Side-chain replacements in a minibinder for UPF0125 protein GWP57_06605

The target is the UPF0125 protein GWP57_06605 from Pseudomonadota.

Target sequence: MQTERITVEVVLAMPDSQAMLEVSIPEGAVVAEAIEKSGIAGRFPQLDVSKLIPGVWGNVVSRGHRLADGDRVELYRPLQIDPREARRQLAQSGRTMRHADDGDAQSPGSSS

Starting binder: SPMEEVARLFEELADIYVEASRALNEIESPEERRALKKLMSKVQDNLADLFPILNPGASLGELLQIIAARNQ

Computed backbone of the complex, before any changes:
């Protein structure tokens, strides 16, 4: 087994914080190791890195996900909105028409 | 209009990025993976250029968050 090194990036994807850190780690290392080696927790001591969601090139992954050379580890905020709720909100915001279950009477506002 | 064209391009590039992100799981060749990541980085650079035009004051972090949510 050859112990070669790979280079990965660790990116903090926060609205008000920016960090992009290159990390050299052994081939076969996992996301958790890249996060630790990046030192990102020490740079942002008020941030609980363990609660962030890791991703690789836009795919959410576990901290045990194996990395390859040139991978980009991204740390996201936990999503606050259920996908079903977000879809419902979108449908609601895009709709401005009246409720029309009574066959479009001439007096629009009374049908509820 | 120019703003509608920017929004359309952003959506198309975001879709391309997401599909490429998923395709990385299917590619085994290290050289092909490296080439795809390089193209994805260029697509992301373009997204990063368009995003603040559509969302003044927005950060790269917000862009990355949106892409990850789109990929869910």
């Amino acid at each position: 087994m050859q112990t070669e090194r790979i280079t990965v990036e660790v990116v903090l994807a926060m609205p008000d914080s920016q960090a992009m850190l290159e990390v050299s780690i052994p081939e076969g290392a996992v996301v958790a190791e890249a996060i630790e080696k990046s030192g990102i927790a020490g740079r942002f001591p008020q941030l609980d890195v363990s609660k962030l969601i890791p991703g690789v090139w836009g795919n959410v992954v576990s901290r045990g996900h194996r990395l390859a050379d040139g991978d980009r580890v991204e740390l996201y905020r936990p999503l606050q909105i259920d996908p079903r709720e977000a879809r419902r909100q979108l449908a609601q915001s895009g709709r401005t028409m009246r409720h029309a279950d009574d066959g479009d009477a001439q007096s629009p506002g009374s049908s509820s | 209009s120019p703003m509608e064209e920017v929004a359309r391009l952003f959506e198309e590039l975001a879709d391309i990025y997401v599909e490429a992100s998923r395709a990385l799981n299917e590619i085994e060749s290290p050289e092909e993976r490296r080439a795809l990541k390089k193209l994805m980085s260029k697509v992301q650079d373009n997204l990063a250029d368009l995003f603040p035009i559509l969302n003044p004051g927005a950060s790269l972090g917000e862009l990355l968050q949106i892409i990850a949510a789109r990929n869910q």

All structures and binding effects described here are predicted by computation, and none has been measured.

1. Q: How does the starting binder respond to S21M, K37G and A69M? A: The variant is far inferior by the score, so the start remains the incumbent, or best design so far. S21 hydrogen-bonds to target W57 and N59. K37 lies against target W57 and G70, hydrogen-bonds to the D69 backbone and pairs with D71. A69 only grazes target L79. The variant cannot be placed reliably; losing the serine hydroxyl or the lysine side chain could explain this.

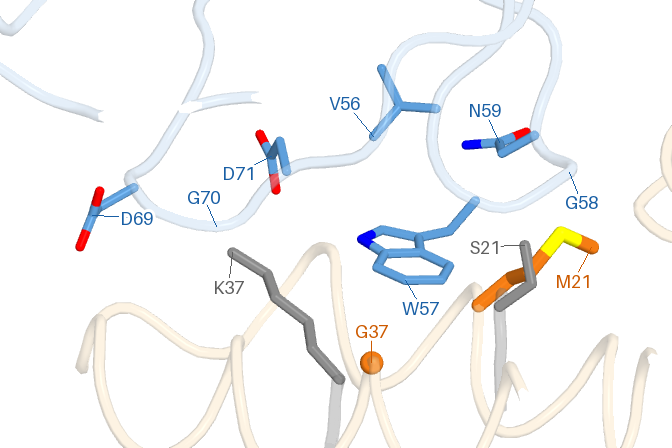
S21M and K37G near target W57, N59 and D71, with old side chains gray, new ones orange and target residues blue. Here and below, any dashes link polar atoms that lie close in one sampled model; the text follows the consensus of the predictions, so the two can differ.

2. Q: What does L64A, in helix 3, do on its own? A: It is expected to hurt greatly and is dropped. L64 nestles against target V11, A13 and E74, whereas the alanine variant has no dependable binding arrangement. A methyl group is probably too small to cover this largely nonpolar strand surface.

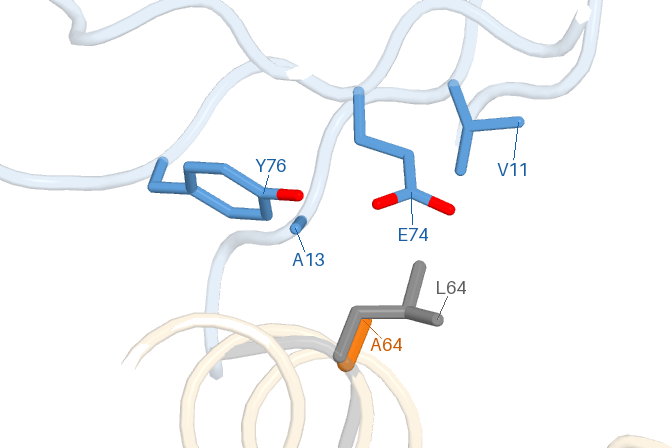
L64A overlaid on the earlier pose, beside target V11, A13, E74 and Y76.

3. Q: What follows from R22P with R33Q? A: By the score, the pair is far inferior, and it is discarded. R22 merely brushes target N59, and R33 target A68 and D71, so these contacts hardly explain why the complex becomes uncertain. Proline lacks a backbone amide hydrogen and may disrupt helix 1, though it is not tested alone.

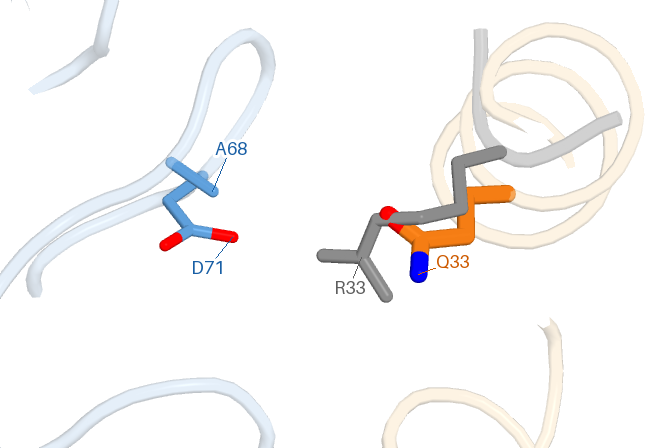
R33Q beside target A68 and D71.

4. Q: How do S41R, E62K and L64A fare together? A: They are expected to hurt badly, and the incumbent stays. S41 skims target W57 and R72, and E62 rests against target P15; the new contacts cannot be determined. Since L64A is very damaging alone, this variant says little about the two added positive charges.

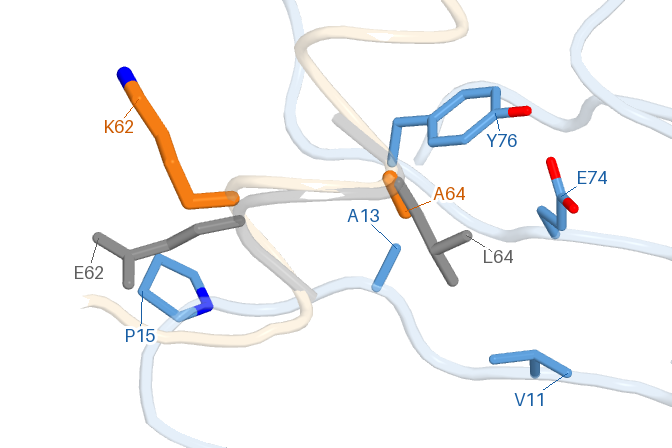
L64A and E62K overlaid on the earlier pose, near target V11, A13, P15 and E74.

5. Q: What happens with N25M in helix 1 and A69I in helix 3? A: This variant is superior by the score and becomes the incumbent. M25 settles against target N59 and I69 against target L79, where the old residues make only glancing contact. Binder Y17 gains a hydrogen bond to target R72, while S21 loses its bond to target W57 and one to N59. Larger nonpolar side chains plausibly fill gaps, but neither can take sole credit.

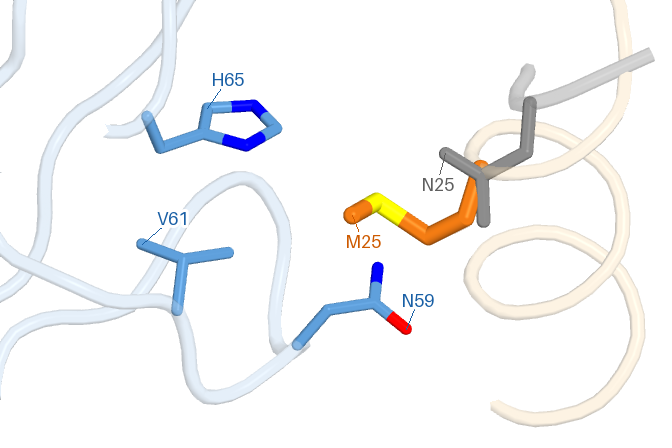
N25M with target N59, V61 and H65.

6. Q: What is the effect of S59T, E62D and R70H? A: The combination is expected to hurt considerably and is set aside. In the binder's loop, T59 grazes target P15 and Q18 instead of M14 and P15. The shorter D62 draws back from target P15, and H70 meets target L90, where R70 has no lasting partner. The binder repositions, adding contacts with target Q89 and S93 but losing the bond from Y17 to target R72. Extra contacts evidently need not mean a better design.

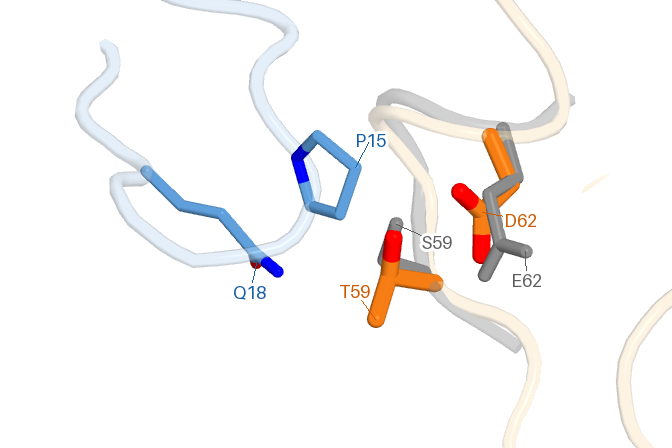
S59T and E62D near target P15 and Q18, with the old binder overlaid on the new pose.

7. Q: And S59T by itself? A: It is inferior by the score, though less so than the triple, and is not kept. Threonine presses more closely against target P15, but the binder moves. Its N71 gains contact with target N59, while K37 loses its hydrogen bond to target D69. The branched side chain may fit this loop poorly.

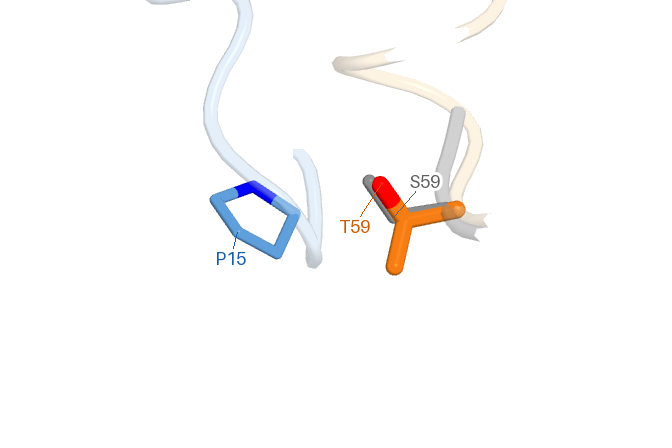
S59T beside target P15, with the old binder overlaid on the new pose.

8. Q: How do E32K, Q44E and E62D compare with the incumbent? A: They are expected to help, and all three carry forward. At position 44 in helix 2, a hydrogen bond to target R72 becomes a salt bridge. Binder S21 recovers its bonds to target W57 and N59. Position 32 has no stable target contact either way, and D62 loosens the contact with target P15. Charge pairing is the likeliest benefit, although Q44E is not isolated.

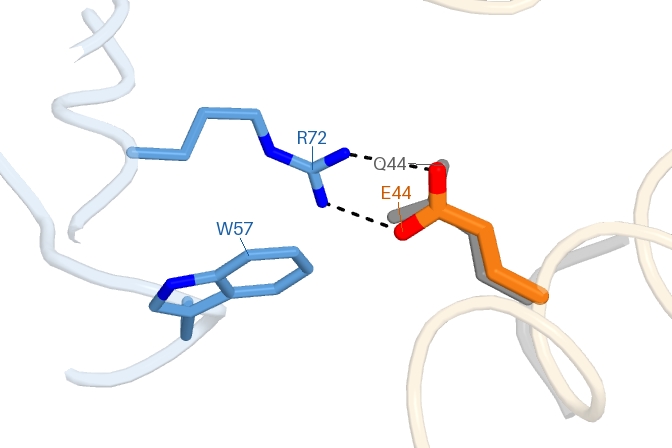
Q44E with target W57 and R72.

9. Q: What if M25N, E44Q and I69A restore three starting residues? A: The result is far inferior by the score, so the incumbent stands. N25 retreats from target N59, Q44 keeps only a hydrogen bond to target R72, and A69 gives up a light touch on target L79. As the binder resettles, Y17 loses target R72 and L64 loses target A13. This supports M25, E44 and I69 as a group.

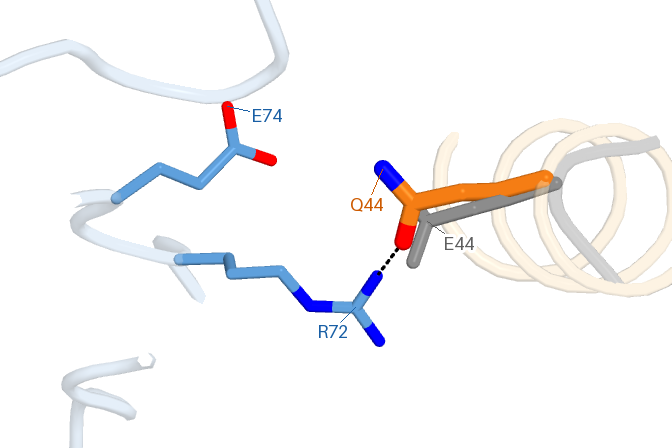
E44Q near target R72 and E74, with the old binder overlaid on the new pose.

10. Q: What comes of R22L with S59W? A: A large loss is expected, and neither is retained. R22 only skirts target N59, and S59 target M14 and P15. No reliable complex emerges for the variant. Tryptophan may crowd the target loop, consistent with the cost of even threonine here, but R22L could contribute.

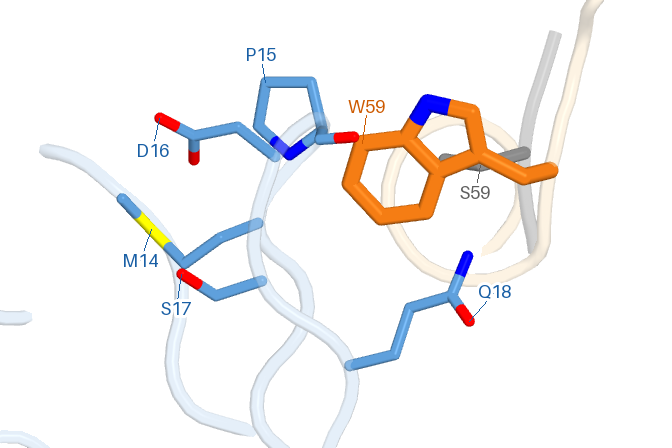
S59W overlaid on the earlier pose, beside the target segment from M14 to Q18.

11. Q: How does the design take Y17F, G61D and A68Q? A: The variant is much inferior by the score and is rejected. F17 lacks the hydroxyl that bonds to target R72 and leans on target W57 instead. D61 reaches target A13 and hydrogen-bonds to Q18, where glycine makes little contact, and Q68 keeps alanine's contact with target Y76. The binder shifts, N71 loses its bond to target N59, and R70 approaches the like-charged target R87. Added bulk in helix 3 may force the move.

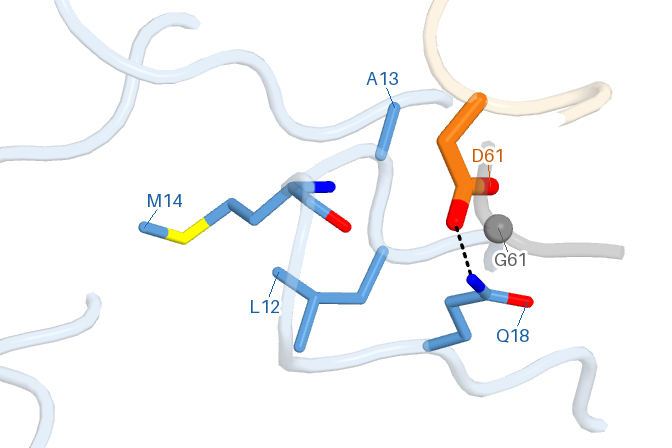
G61D with target L12, A13, M14 and Q18.

12. Q: What do K37R, A68D and I69T produce? A: They are expected to hurt severely, leaving the incumbent unchanged. The variant has no trustworthy placement. R37 preserves the positive charge facing target D71, but D68 puts a carboxylate where a methyl meets target Y76, and T69 adds polarity near target L79. Burying that carboxylate could be costly, though the cause is unresolved.

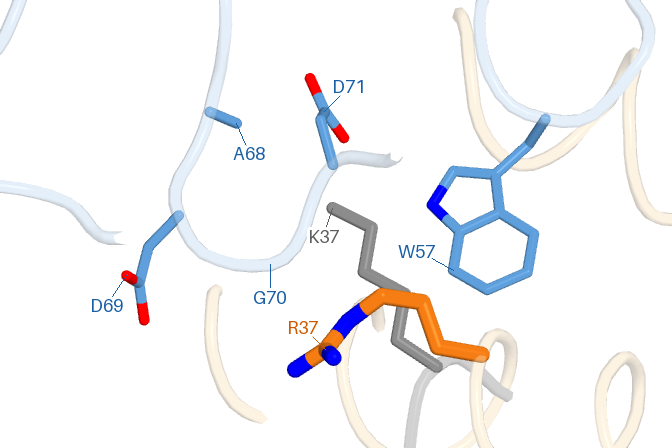
K37R near target W57, D69, G70 and D71.

13. Q: What about K37T, E44P and Q65D? A: By the score this variant is greatly inferior, and it is abandoned. Its contacts are uncertain, but each replacement alters a contact residue. T37 is too short to mimic lysine, P44 cannot pair with target R72 and may kink helix 2, and D65 cannot donate glutamine's hydrogen bond to the backbone of target R77.

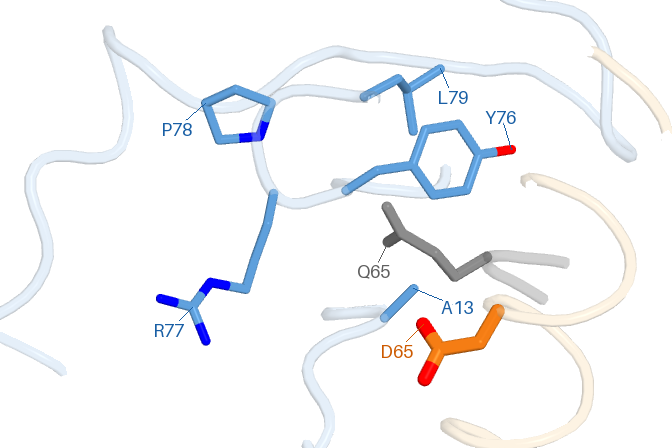
Q65D overlaid on the earlier pose, near target Y76, R77 and L79.

14. Q: Where do E44W and N71Q leave the design? A: The pair is expected to hurt and is not adopted. W44 trades the salt bridge with target R72 for a faint contact. The longer Q71 still bonds to target N59 but loses asparagine's bond to the target G58 backbone. With the binder displaced, S21 also loses a bond to target N59. Either disruption could account for the decline.

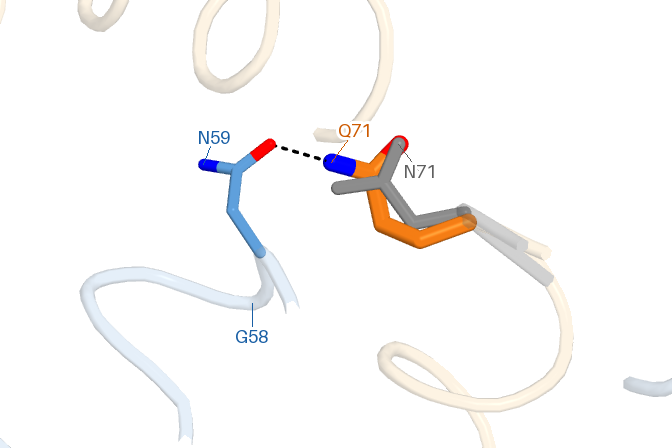
N71Q beside target G58 and N59, with the old binder overlaid on the new pose.

15. Q: What does K37I, in helix 2, do alone? A: It is superior by the score, making this the new incumbent. Isoleucine keeps the contacts with target W57 and G70 as the binder adjusts, while giving up the hydrogen bond to target D69 and the salt bridge with D71. Nonpolar cover for the tryptophan appears to matter more here than those polar links.

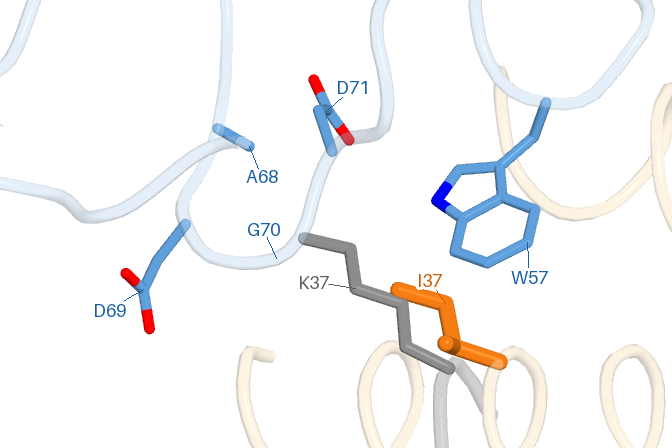
K37I with target W57, D69, G70 and D71.

16. Q: What is the outcome of L24E with I37Q? A: These replacements are expected to hurt, so L24 and I37 stay. Both new residues still touch target W57, and Q37 adds a hydrogen bond to the target G70 backbone, but E24 sits near the like-charged target D71. Binder R34 gains a salt bridge with target D69, while L64 loses target E74. Repulsion and more polar surroundings for the tryptophan probably outweigh the gains.

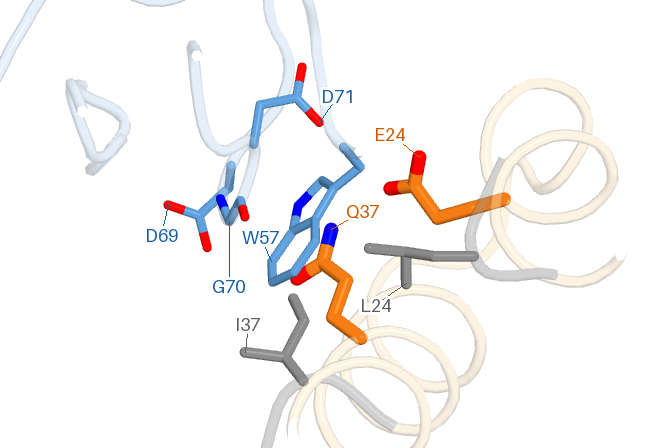
I37Q and L24E near target W57, G70 and D71.

17. Q: How do S21V and Q65M perform? A: The variant is far inferior by the score and goes no further. V21 touches target W57 but loses serine's hydrogen bonds to W57 and N59. M65 stays against target R77 and L79 without glutamine's bonds to R77. The binder reorients, gaining contacts with target G58 and L90, and M25 leaves target N59. Both sites lose polar links, so this variant cannot apportion the damage.

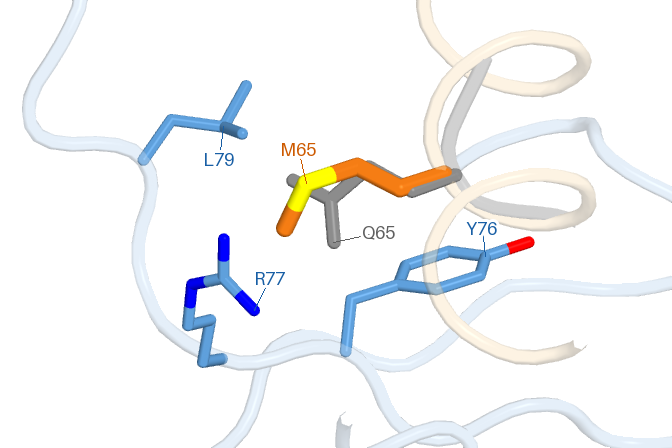
Q65M near target Y76, R77 and L79, with the old binder overlaid on the new pose.

18. Q: What does Q65L do by itself? A: It is about level by the score, and the incumbent keeps Q65. Leucine gives up the hydrogen bonds to target R77 but, in an altered pose, lies against target Y76 as well as R77 and L79. Nonpolar contact seems to compensate. This makes S21V the stronger suspect in the previous variant, although methionine and leucine need not behave alike.

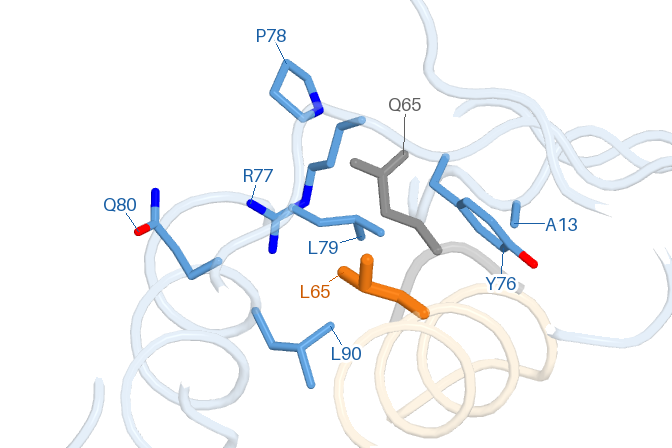
Q65L with target Y76, R77, P78 and L79.

19. Q: What results from E44S and A68R? A: They are expected to hurt substantially, and both are discarded. S44 scarcely reaches target R72, so the salt bridge disappears. R68 still meets target Y76, but the binder moves: S21 gains contact with target W57 and loses a bond to N59, and L64 meets target Y76. Both the lost charge pair and arginine's bulk are plausible causes.

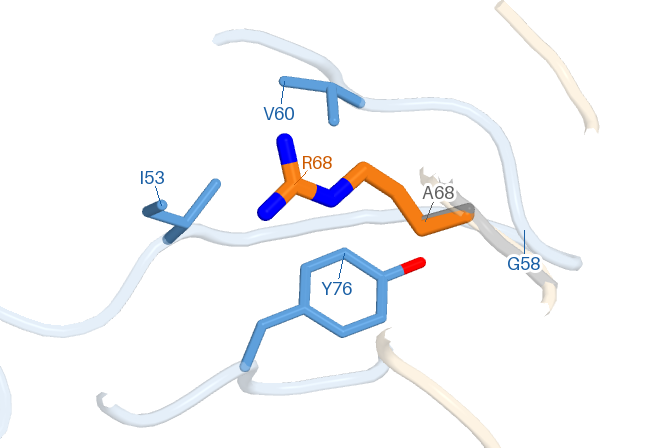
A68R near target I53, G58, V60 and Y76, with the old binder overlaid on the new pose.

The best design overall is variant 15, carrying N25M, E32K, K37I, Q44E, E62D and A69I. It is far superior to the start by the score, and its interface is predicted with confidence.

Final binder: SPMEEVARLFEELADIYVEASRALMEIESPEKRRALIKLMSKVEDNLADLFPILNPGASLGDLLQIIAIRNQ

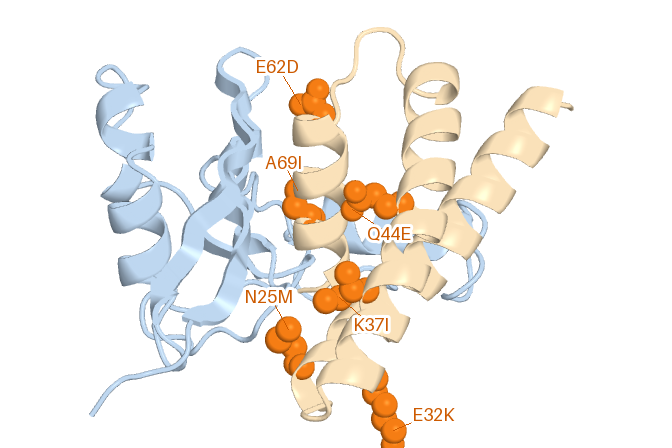
The final complex, with the target pale blue, the binder pale orange and side chains that differ from the start as orange spheres.

The predictions favor a binder that covers two nonpolar areas. Binder L24, I37 and M40 surround target W57, with isoleucine preferred to lysine at 37. Binder L64, A68 and I69 cover target A13, Y76 and L79. Position 64 needs more bulk than alanine, while 68 appears best kept small, though its larger replacements all come with other changes. Position 65 accepts glutamine or leucine.

Around these areas, the favored design offers E44 and the Y17 hydroxyl to target R72, the short polar S21 and N71 to the target's W57–N59 backbone and N59 side chain, and the longer, nonpolar M25 to N59. Binder R33 and D62 also pair with target D71 and R77, though neither bridge is tested alone.

The clearest things to avoid are shrinking L64 and enlarging S59. On the weaker evidence of combined replacements, the predictions also disfavor proline within the helices, a negative charge at 24 near target D71, loss of the serine at 21 or the acid at 44, and bulky or charged side chains at 61 and 68.